The target is a DUF4926 domain-containing protein from Cyanophyceae, and the sequence shown may be a single domain of it. The binder is a nanobody, a small single-domain antibody fragment that meets its target mainly through three loops, CDR1, CDR2 and CDR3. Residues are numbered sequentially along each chain as shown.

Target sequence: MKANVYDLVKTSTQVQSDFKPEITIPTGTIGTVIEYYEQPEGYAVDLAIPNEQLVGGYEYHNVILLPQQFVVIKKFETSEKIAG
Starting nanobody: QVQLQESGGGLVQAGGSLRLSCAASGRTDSIRIAGWFRQAPGKEREFVATIFLLSGGTYYTDSVKGRFTISRDNAKNTVYLQMNSLKPDDTAVYYCAAFALEVNDGGTPEVNVYWGQGTQVTVSS

The predicted pose of the binder on its target:
Amino acid sequence: MKANVYDLVKTSTQVQSDFKPEITIPTGTIGTVIEYYEQPEGYAVDLAIPNEQLVGGYEYHNVILLPQQFVVIKKFETSEKIAG
Amino acid sequence: QVQLQESGGGLVQAGGSLRLSCAASGRTDSIRIAGWFRQAPGKEREFVATIFLLSGGTYYTDSVKGRFTISRDNAKNTVYLQMNSLKPDDTAVYYCAAFALEVNDGGTPEVNVYWGQGTQVTVSS
């Protein structure tokens, strides 16, 4: 298991957008792991795509990534205090 | 290896409701995420709603939140889109999509997307 649900990840390859097949999502795109799969290993990731036409500046694309298509940049830890 | 069949489209007055169905057949055990997309004349296809088939998690585009509900019946390999409080701006061809995590003939994992043929939804004022 390379990543856990809610880990922050960054794409390490170009990824074709499942929402708009004509759009290629570049390397280095940041996303959050939403779901983990086995057999074969895979990850549903909610990628933040810059879009200046939207409020907040991002549109989000759910994609399935293989383990070699991303690196983990921040682990979600339940021991962290979210409320003060 | 996955076939999708939409149904339930039609003509409805503004404020009305429709329920779309998407029945999957073939190698349906590889499907991980299902969703609905729509395309209005002269516009690009846009995301409407997705459901994560293992967890049941759902996501919606902002313009349909509170009006549309995506749901699933895993025993029937079917995903639904309940559309309430319909507006003329909802007029479009609605497409079902399935996002599958498969293993190809060479034993290599791959991600494939399958699309239905689309069903027309027309909302009259």
């Amino acid at each position: 298991m390379k990543a856990n649900v809610y880990d922050l990840v960054k794409t390490s390859t170009q990824v074709q957008s499942d929402f708009k097949p004509e759009i290629t999502i570049p390397t280095g795109t940041i996303g959050t792991v939403i779901e983990y799969y086995e057999q074969p290993e895979g990850y549903a990731v909610d990628l933040a795509i810059p879009n200046e036409q939207l409020v907040g500046g991002y549109e989000y694309h759910n994609v399935i990534l293989l383990p070699q298509q991303f690196v983990v940049i921040k682990k979600f830890e339940t021991s962290e205090k979210i409320a003060g | 290896q996955v076939q999708l069949q939409e149904s339930g489209g039609g003509l409805v007055q503004a404020g009305g409701s429709l329920r779309l169905s998407c029945a999957a057949s073939g190698r349906t055990d590889s499907i991980r995420i299902a969703g609905w997309f729509r395309q209005a004349p002269g516009k690009e296809r846009e995301f409407v709603a997705t459901i994560f088939l293992l967890s049941g998690g759902t996501y919606y585009t902002d313009s349909v939140k509170g009006r549309f509900t995506i749901s699933r019946d895993n025993a029937k390999n079917t995903v639904y889109l309940q559309m309430n409080s319909l507006k003329p701006d909802d007029t479009a061809v609605y497409y079902c999509a399935a996002f599958a995590l498969e293993v190809n003939d060479g034993g290599t994992p791959e991600v494939n997307v399958y699309w239905g043929q689309g069903t027309q939804v027309t909302v009259s004022s």

The site on the target is formed by strand residues, including Ile34 to Tyr37, Ala44 to Asp46 and Tyr60 to Ile64, and by loop residues such as Asp18, Phe19, Pro40 and Leu66. Much of it is greasy or aromatic, with charged residues such as Asp18 and Glu35 among them. Every structure and every effect on binding described here was computed by a prediction model, not measured in a laboratory. Each candidate carried two mutations on top of the running best. It replaced the running best only if it ranked higher; otherwise both mutations were dropped.

The first candidate combined Arg32Glu in CDR1 with Thr50Gln in CDR2. Arg32 had packed against the target's Tyr37 and Ile64, while Thr50 had hydrogen-bonded to the target's Asn62. The candidate ranked far lower than the running best. The model could not place either new side chain reliably, so their contacts are unknown. One possible reason is that glutamate's negative charge suited the largely nonpolar contact at position 32 poorly.

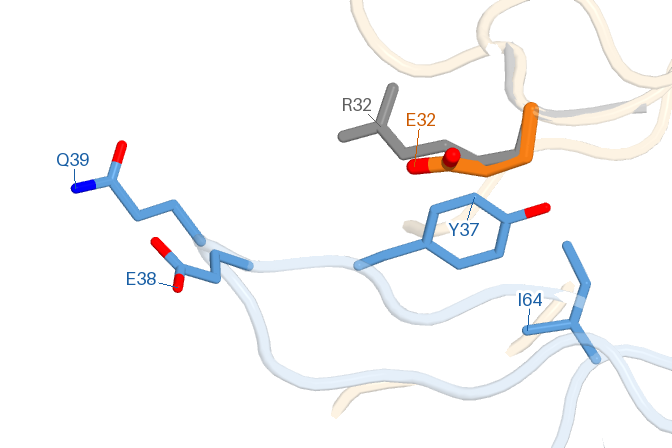
Arg32Glu laid onto the earlier design's pose, with the old side chain gray, the new one orange and target residues including Tyr37 and Ile64 blue. Only one of the repeated predictions is pictured each time, with dashes for its possible hydrogen bonds; some don't hold up in repeat predictions, and the text doesn't count them.

The second candidate paired Arg32Ser with Ser55Lys. Arg32 still lay against the target's Tyr37 and Ile64, and Ser55, in CDR2, made a hydrogen bond to the target's Glu35. This pair ranked lower. Neither replacement had a dependable predicted position. Serine offers less surface than arginine, which may have cost packing, but the result belongs to the pair.

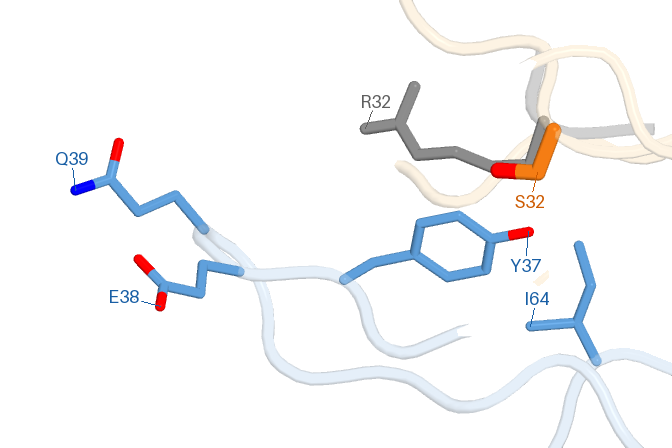
Arg32Ser near the target's Tyr37 and Ile64.

Next came Ile33Trp in CDR1 with Ser55Ala in CDR2. Ile33 packed on the target's Ile64, and Ser55 supplied the hydrogen bond to Glu35. The predictions ranked the candidate far lower, again without a trustworthy view of the new contacts. Alanine cannot make a side-chain hydrogen bond, and tryptophan is much bulkier than isoleucine; either change could have contributed.

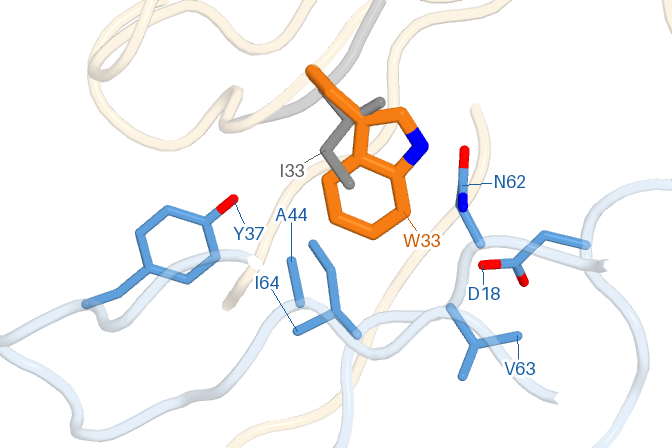
Ile33Trp laid onto the earlier design's pose, beside target residues including Phe19's neighbor Asp18, Ala44 and Ile64.

Arg32Ile and Val111His were then tried together. Arg32 touched the target's Tyr37 and Ile64; Val111, in CDR3, packed on the target's Ile64 and Leu66. The candidate ranked lower, and the new side chains could not be positioned with confidence. Histidine is more polar than valine, which may have suited those two greasy target residues less well.

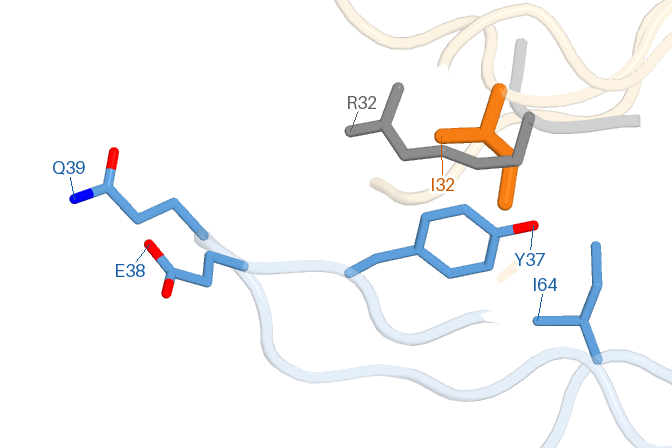
Arg32Ile near the target's Tyr37 and Ile64.

Arg32Ile returned in the following candidate, this time with Phe52Tyr. Phe52, in CDR2, had a broad contact with the target's Ile34, Glu35, Ala44 and Asn62. The outcome was a lower rank, with no reliable placement for either mutation. Tyrosine keeps the aromatic ring but adds a polar hydroxyl, a possible drawback in a partly nonpolar contact.

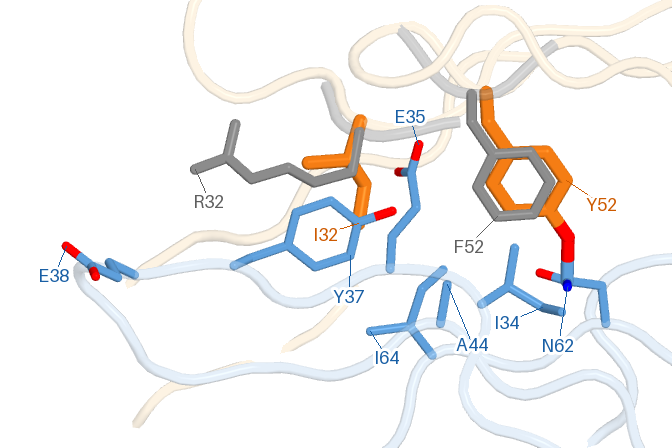
Phe52Tyr and Arg32Ile beside target residues including Ile34, Ala44, Tyr37 and Ile64.

Another candidate changed two neighbors in CDR1, Arg32Ser and Ile33Leu. The original arginine packed on the target's Tyr37 and Ile64, and the isoleucine on Ile64 as well. It ranked far lower. The model gave no clear picture of the replacements, and since leucine and isoleucine are both greasy and equal in size, simple chemistry doesn't explain the scale of the drop.

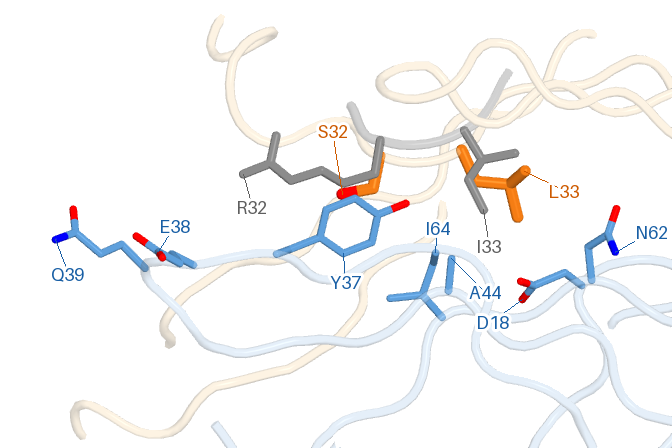
Arg32Ser and Ile33Leu near target residues including Tyr37, Ala44 and Ile64.

Arg32Tyr was combined with Glu102Val in CDR3. Arg32 had its usual contact with the target's Tyr37 and Ile64, whereas Glu102 made only glancing contact with the target's Pro40. This candidate also ranked far lower. Its new contacts could not be read, so the reason remains open.

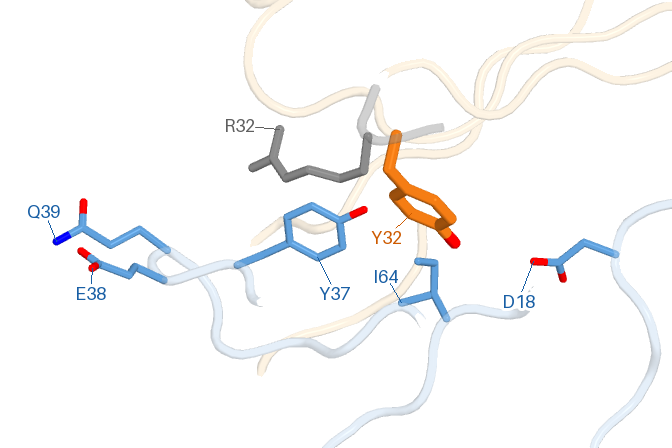
Arg32Tyr near target residues including Tyr37 and Ile64.

Ser55Thr and Glu110Leu formed the next pair. Ser55 hydrogen-bonded to the target's Glu35, and Glu110, in CDR3, only grazed the target's Leu66. The candidate ranked about level with the running best, which therefore stood. Thr55 kept a hydrogen bond to Glu35, added one from its own backbone and packed on the same residue; Leu110 still only grazed Leu66. Threonine probably fared acceptably because it retains serine's hydroxyl.

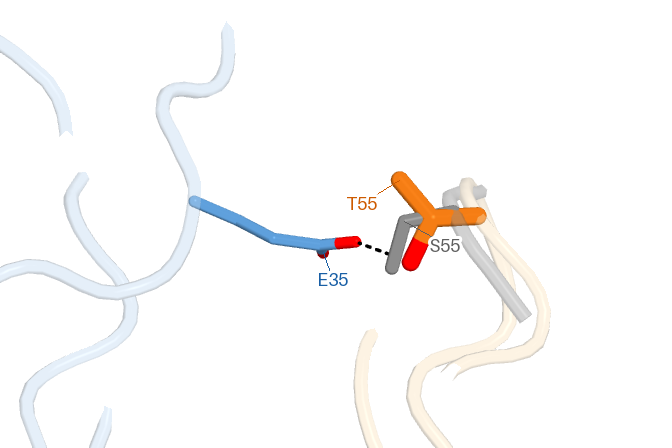
Ser55Thr beside the target's Glu35.

Two aromatic replacements followed, Arg32Phe and Pro109Trp. Arg32 packed on the target's Tyr37 and Ile64, and Pro109, in CDR3, on Pro40 and Leu66. The pair ranked far lower, with neither new ring placed reliably. Tryptophan is much larger than proline, so crowding is one possible cause.

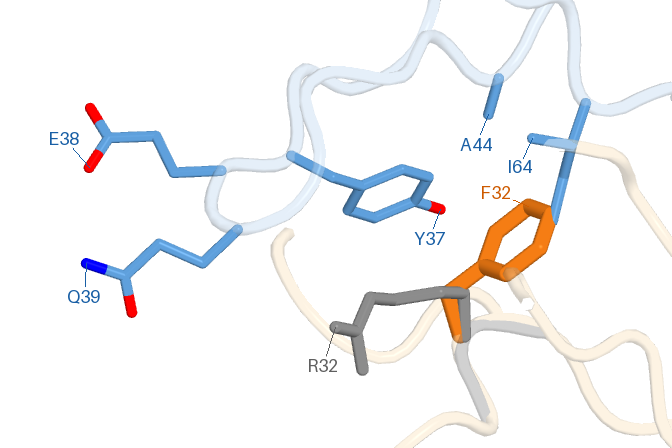
Arg32Phe laid onto the earlier design's pose, near target residues including Tyr37, Ala44 and Ile64.

Ile33Val was tried alongside Leu54Phe. Ile33 packed on the target's Ile64, while Leu54, in CDR2, packed on the target's Tyr37. The result ranked lower, and the predicted positions were too uncertain to compare contacts. Valine is slightly smaller than isoleucine and may have filled its place less fully, though the phenylalanine cannot be ruled out as the cause.

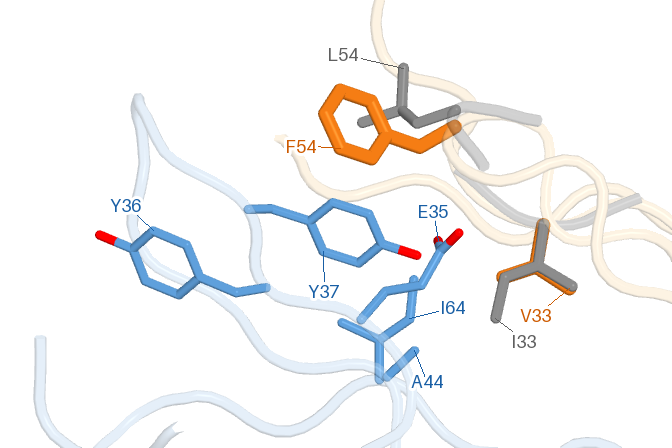
Ile33Val and Leu54Phe near target residues including Tyr37 and Ile64.

The next candidate put alanine at two positions, Arg32Ala and Phe99Ala. Arg32 packed on the target's Tyr37 and Ile64; Phe99, in CDR3, packed on Asp18. It ranked higher and became the running best, so both alanines were carried forward. Ala32 kept both contacts, and Ala99 touched Phe19 and Ile64 as well as Asp18. The binder's Ile33 also gained packing on the target's Phe19, Ala44 and Asn62, although Glu44 lost its salt bridge with Lys20 and Phe47 its packing on Phe19. Smaller side chains may have allowed a closer fit, but the two effects were not separated.

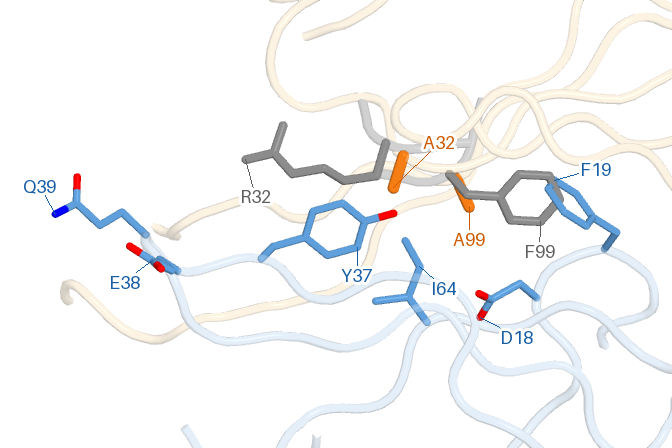
Arg32Ala and Phe99Ala near target residues including Asp18, Phe19, Tyr37 and Ile64.

Leu54Trp and Ala97Lys were then added to that design. Leu54 now packed on the target's Glu35 and Tyr37 and made a backbone hydrogen bond to Glu35; Ala97, in CDR3, packed on Phe19. The candidate ranked far lower. Trp54 preserved all of leucine's contacts, but Lys97 lost Phe19 and merely brushed Asn62. Ala99 and Val113 also lost their packing on Phe19, while Thr50 gained packing on Asn62. A long, charged lysine was probably a poor replacement for a small nonpolar residue beside Phe19.

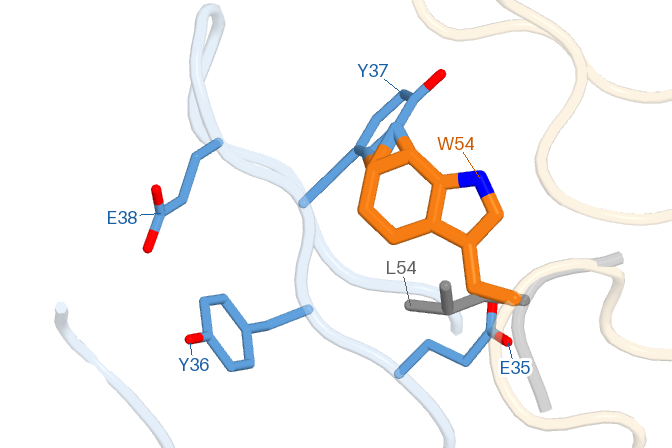
Leu54Trp near target residues including Glu35 and Tyr37.

Gly57Ile in CDR2 was paired with Val103Thr in CDR3. Gly57 had no steady contact with the target, and Val103 packed on Pro40. This candidate ranked higher, making it the running best with both mutations retained. Ile57 packed on the target's Ile34, and the binder's Phe52 gained packing on Val45, while Thr103 was left with only slight contact with Pro40. The added greasy surface at position 57 is a likely contributor, though neither mutation was tested alone.

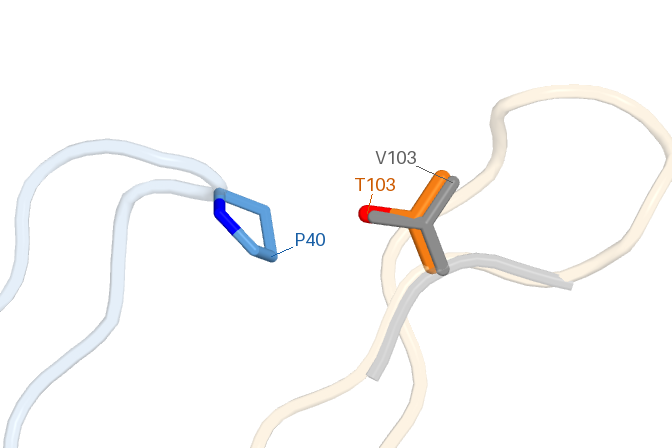
Val103Thr beside the target's Pro40.

Two charged residues came next, Ile31Glu in CDR1 and Leu54Lys in CDR2. Ile31 barely reached the target's Tyr37; Leu54 packed on Glu35 and hydrogen-bonded to it through its backbone. The candidate ranked about the same, so the running best was kept. Glu31 still barely reached Tyr37. Lys54 held both contacts with Glu35, packed on Tyr37 and formed a side-chain hydrogen bond to the backbone of Tyr36, while Thr50 lost its packing on Phe19. These gains and losses may have roughly balanced.

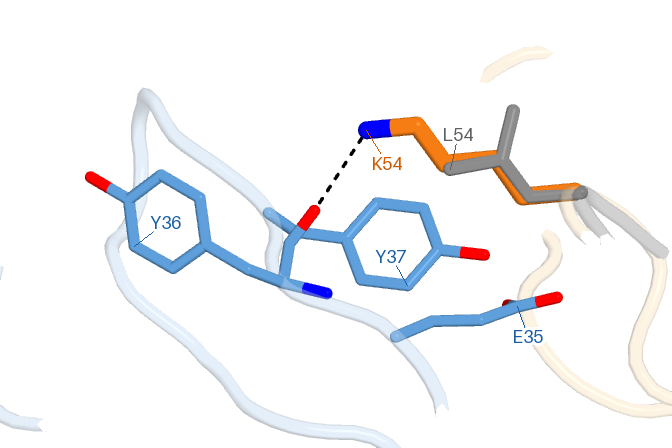
Leu54Lys near the target's Glu35, Tyr36 and Tyr37.

Phe52Val was joined by Ala98Ile in CDR3. Phe52 packed on the target's Ile34, Glu35, Ala44, Val45 and Asn62, and Ala98 lightly touched Phe19. The pair ranked far lower. Val52 reached only Ile34 and Glu35, and Ile98 touched Phe19 no more firmly than alanine had. Elsewhere, Ile33 lost Ala44, Thr50 lost its hydrogen bond to Asn62, and Leu54 lost its backbone hydrogen bond to Glu35. Valine's smaller surface offers a plausible partial explanation.

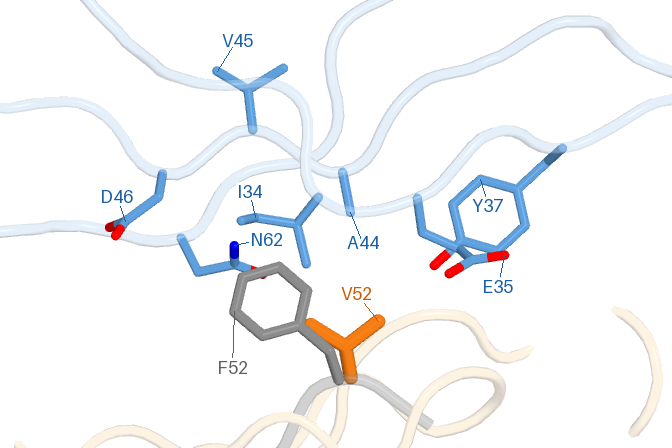
Phe52Val near target residues including Ile34, Ala44, Val45 and Asn62.

Tyr59Leu in CDR2 and Leu101Ile in CDR3 were tested together. Tyr59 packed on the target's Tyr60, and Leu101 on Tyr37, Pro40, Gly42 and Ile64. The candidate ranked far lower. Leu59 lost Tyr60 and only skimmed Asp46 and Asn62, whereas Ile101 kept every contact. Packing was also lost between Ile33 and Val63, Thr50 and Phe19, and Phe52 and Val45. Loss of the aromatic ring at position 59 may have mattered, but the pair leaves this unsettled.

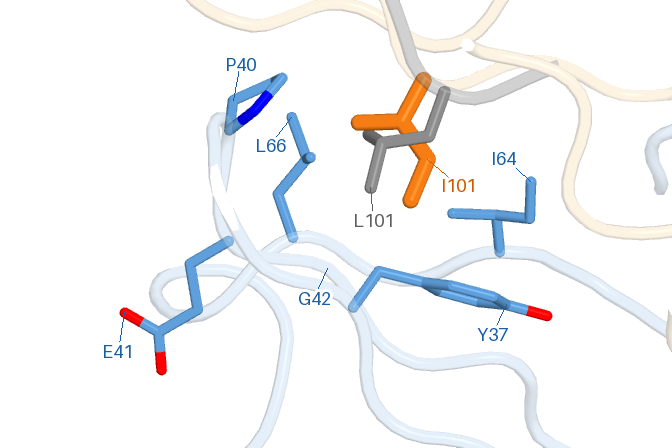
Leu101Ile near target residues including Tyr37, Pro40 and Ile64.

The following candidate carried Ser55Tyr and Thr103His. Ser55 packed on the target's Glu35 and hydrogen-bonded to it through both side chain and backbone; Thr103 had slight contact with Pro40. It ranked lower. Tyr55 kept the packing and the backbone hydrogen bond but lost the side-chain one, while His103 packed on Pro40. Thr50 and Phe52 also lost packing on Phe19 and Val45, respectively. The missing hydrogen bond may have outweighed the gain at Pro40.

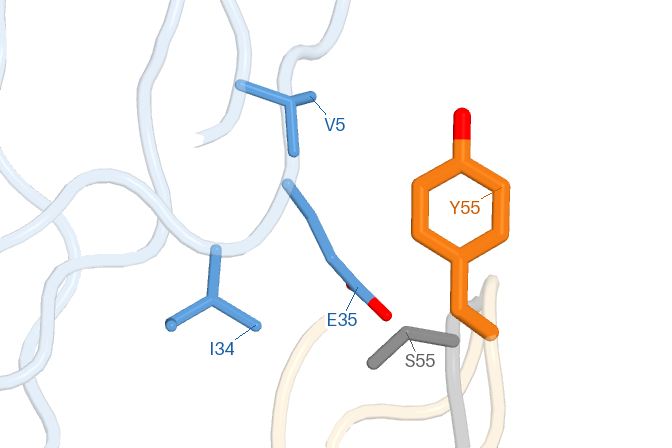
Ser55Tyr near target residues including Ile34 and Glu35.

Phe52Tyr was revisited with Ala99Lys. Phe52 had its broad contact from Ile34 to Asn62, and Ala99 packed on the target's Asp18, Phe19 and Ile64. The candidate ranked far lower, despite new polar contacts. Tyr52 hydrogen-bonded to Asp46 and Asn62 but lost Val45. Lys99 formed a salt bridge with Asp18 and a hydrogen bond to the backbone of Asn62, but lost Ile64. Ile33 also lost Ala44, and Ile57 lost Ile34. The polar gains probably did not repay the lost nonpolar packing.

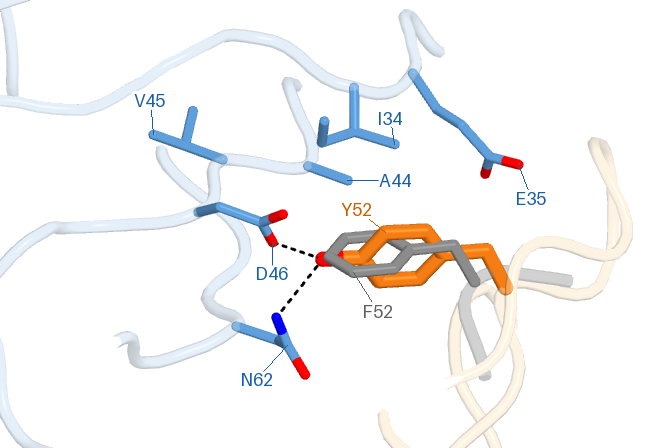
Phe52Tyr near target residues including Ile34, Val45, Asp46 and Asn62.

Ile33Leu was tried once more, now with Leu54Tyr. Ile33 packed on the target's Phe19, Ala44, Asn62, Val63 and Ile64; Leu54 packed on Glu35 and made its backbone hydrogen bond there. This candidate ranked far lower. Leu33 lost only Ala44, and Tyr54 kept leucine's contacts while adding Tyr37. Such modest changes do not explain so large a drop.

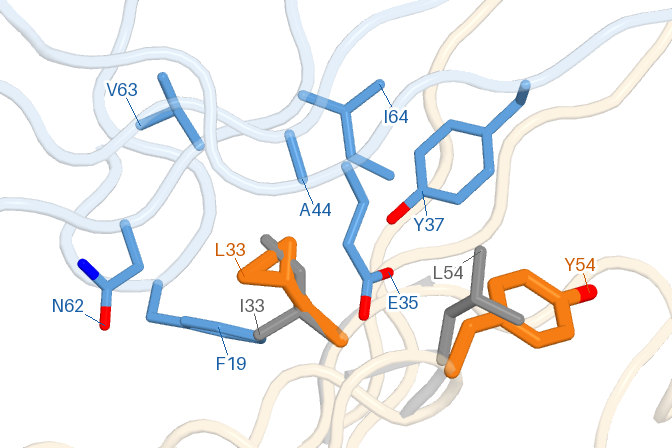
Ile33Leu and Leu54Tyr near target residues including Phe19, Glu35, Ala44 and Ile64.

The overall best was therefore the design carrying Arg32Ala, Phe99Ala, Gly57Ile and Val103Thr. It ranked far higher than the starting nanobody, with moderate confidence in its predicted interface.

Final nanobody: QVQLQESGGGLVQAGGSLRLSCAASGRTDSIAIAGWFRQAPGKEREFVATIFLLSGITYYTDSVKGRFTISRDNAKNTVYLQMNSLKPDDTAVYYCAAAALETNDGGTPEVNVYWGQGTQVTVSS

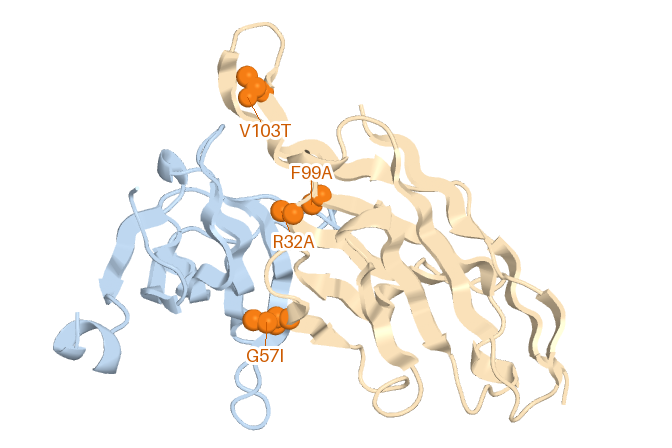
The whole final complex, with the target pale blue, the binder pale orange and the side chains changed from the start shown as orange spheres.

For this target, the predictions favor a binder with a well-packed nonpolar core and a few well-placed hydrogen bonds. Binder Ile33 and Phe52 appear central: the first packs around the target's Phe19, Ala44 and Ile64, the second across Ile34, Ala44 and Val45. Every replacement tried at either position ranked lower, even conservative ones, though always alongside another mutation. Small residues at 97 and 99 suit the area around Phe19, and lysine at either is best avoided, with the same caution about paired changes. Alanine at 32 appeared only in a successful pair, while glutamate, serine, isoleucine, tyrosine and phenylalanine there all belonged to candidates that ranked lower.

Around the target's Glu35, a small hydroxyl-bearing residue at 55 is favored: serine was retained and threonine ranked level, while lysine, alanine and tyrosine came with lower ranks. Position 54 tolerated lysine in one pair, so leucine is not clearly essential. Isoleucine at 57 is a promising way to add packing on Ile34. Leu101, Pro109 and Val111 supply nonpolar contacts near Pro40, Ile64 and Leu66, and are sensible to keep, although their individual importance was not isolated. The broader lesson is to protect the nonpolar packing first, and not to assume that a new salt bridge, hydrogen bond or larger ring will make up for losing it.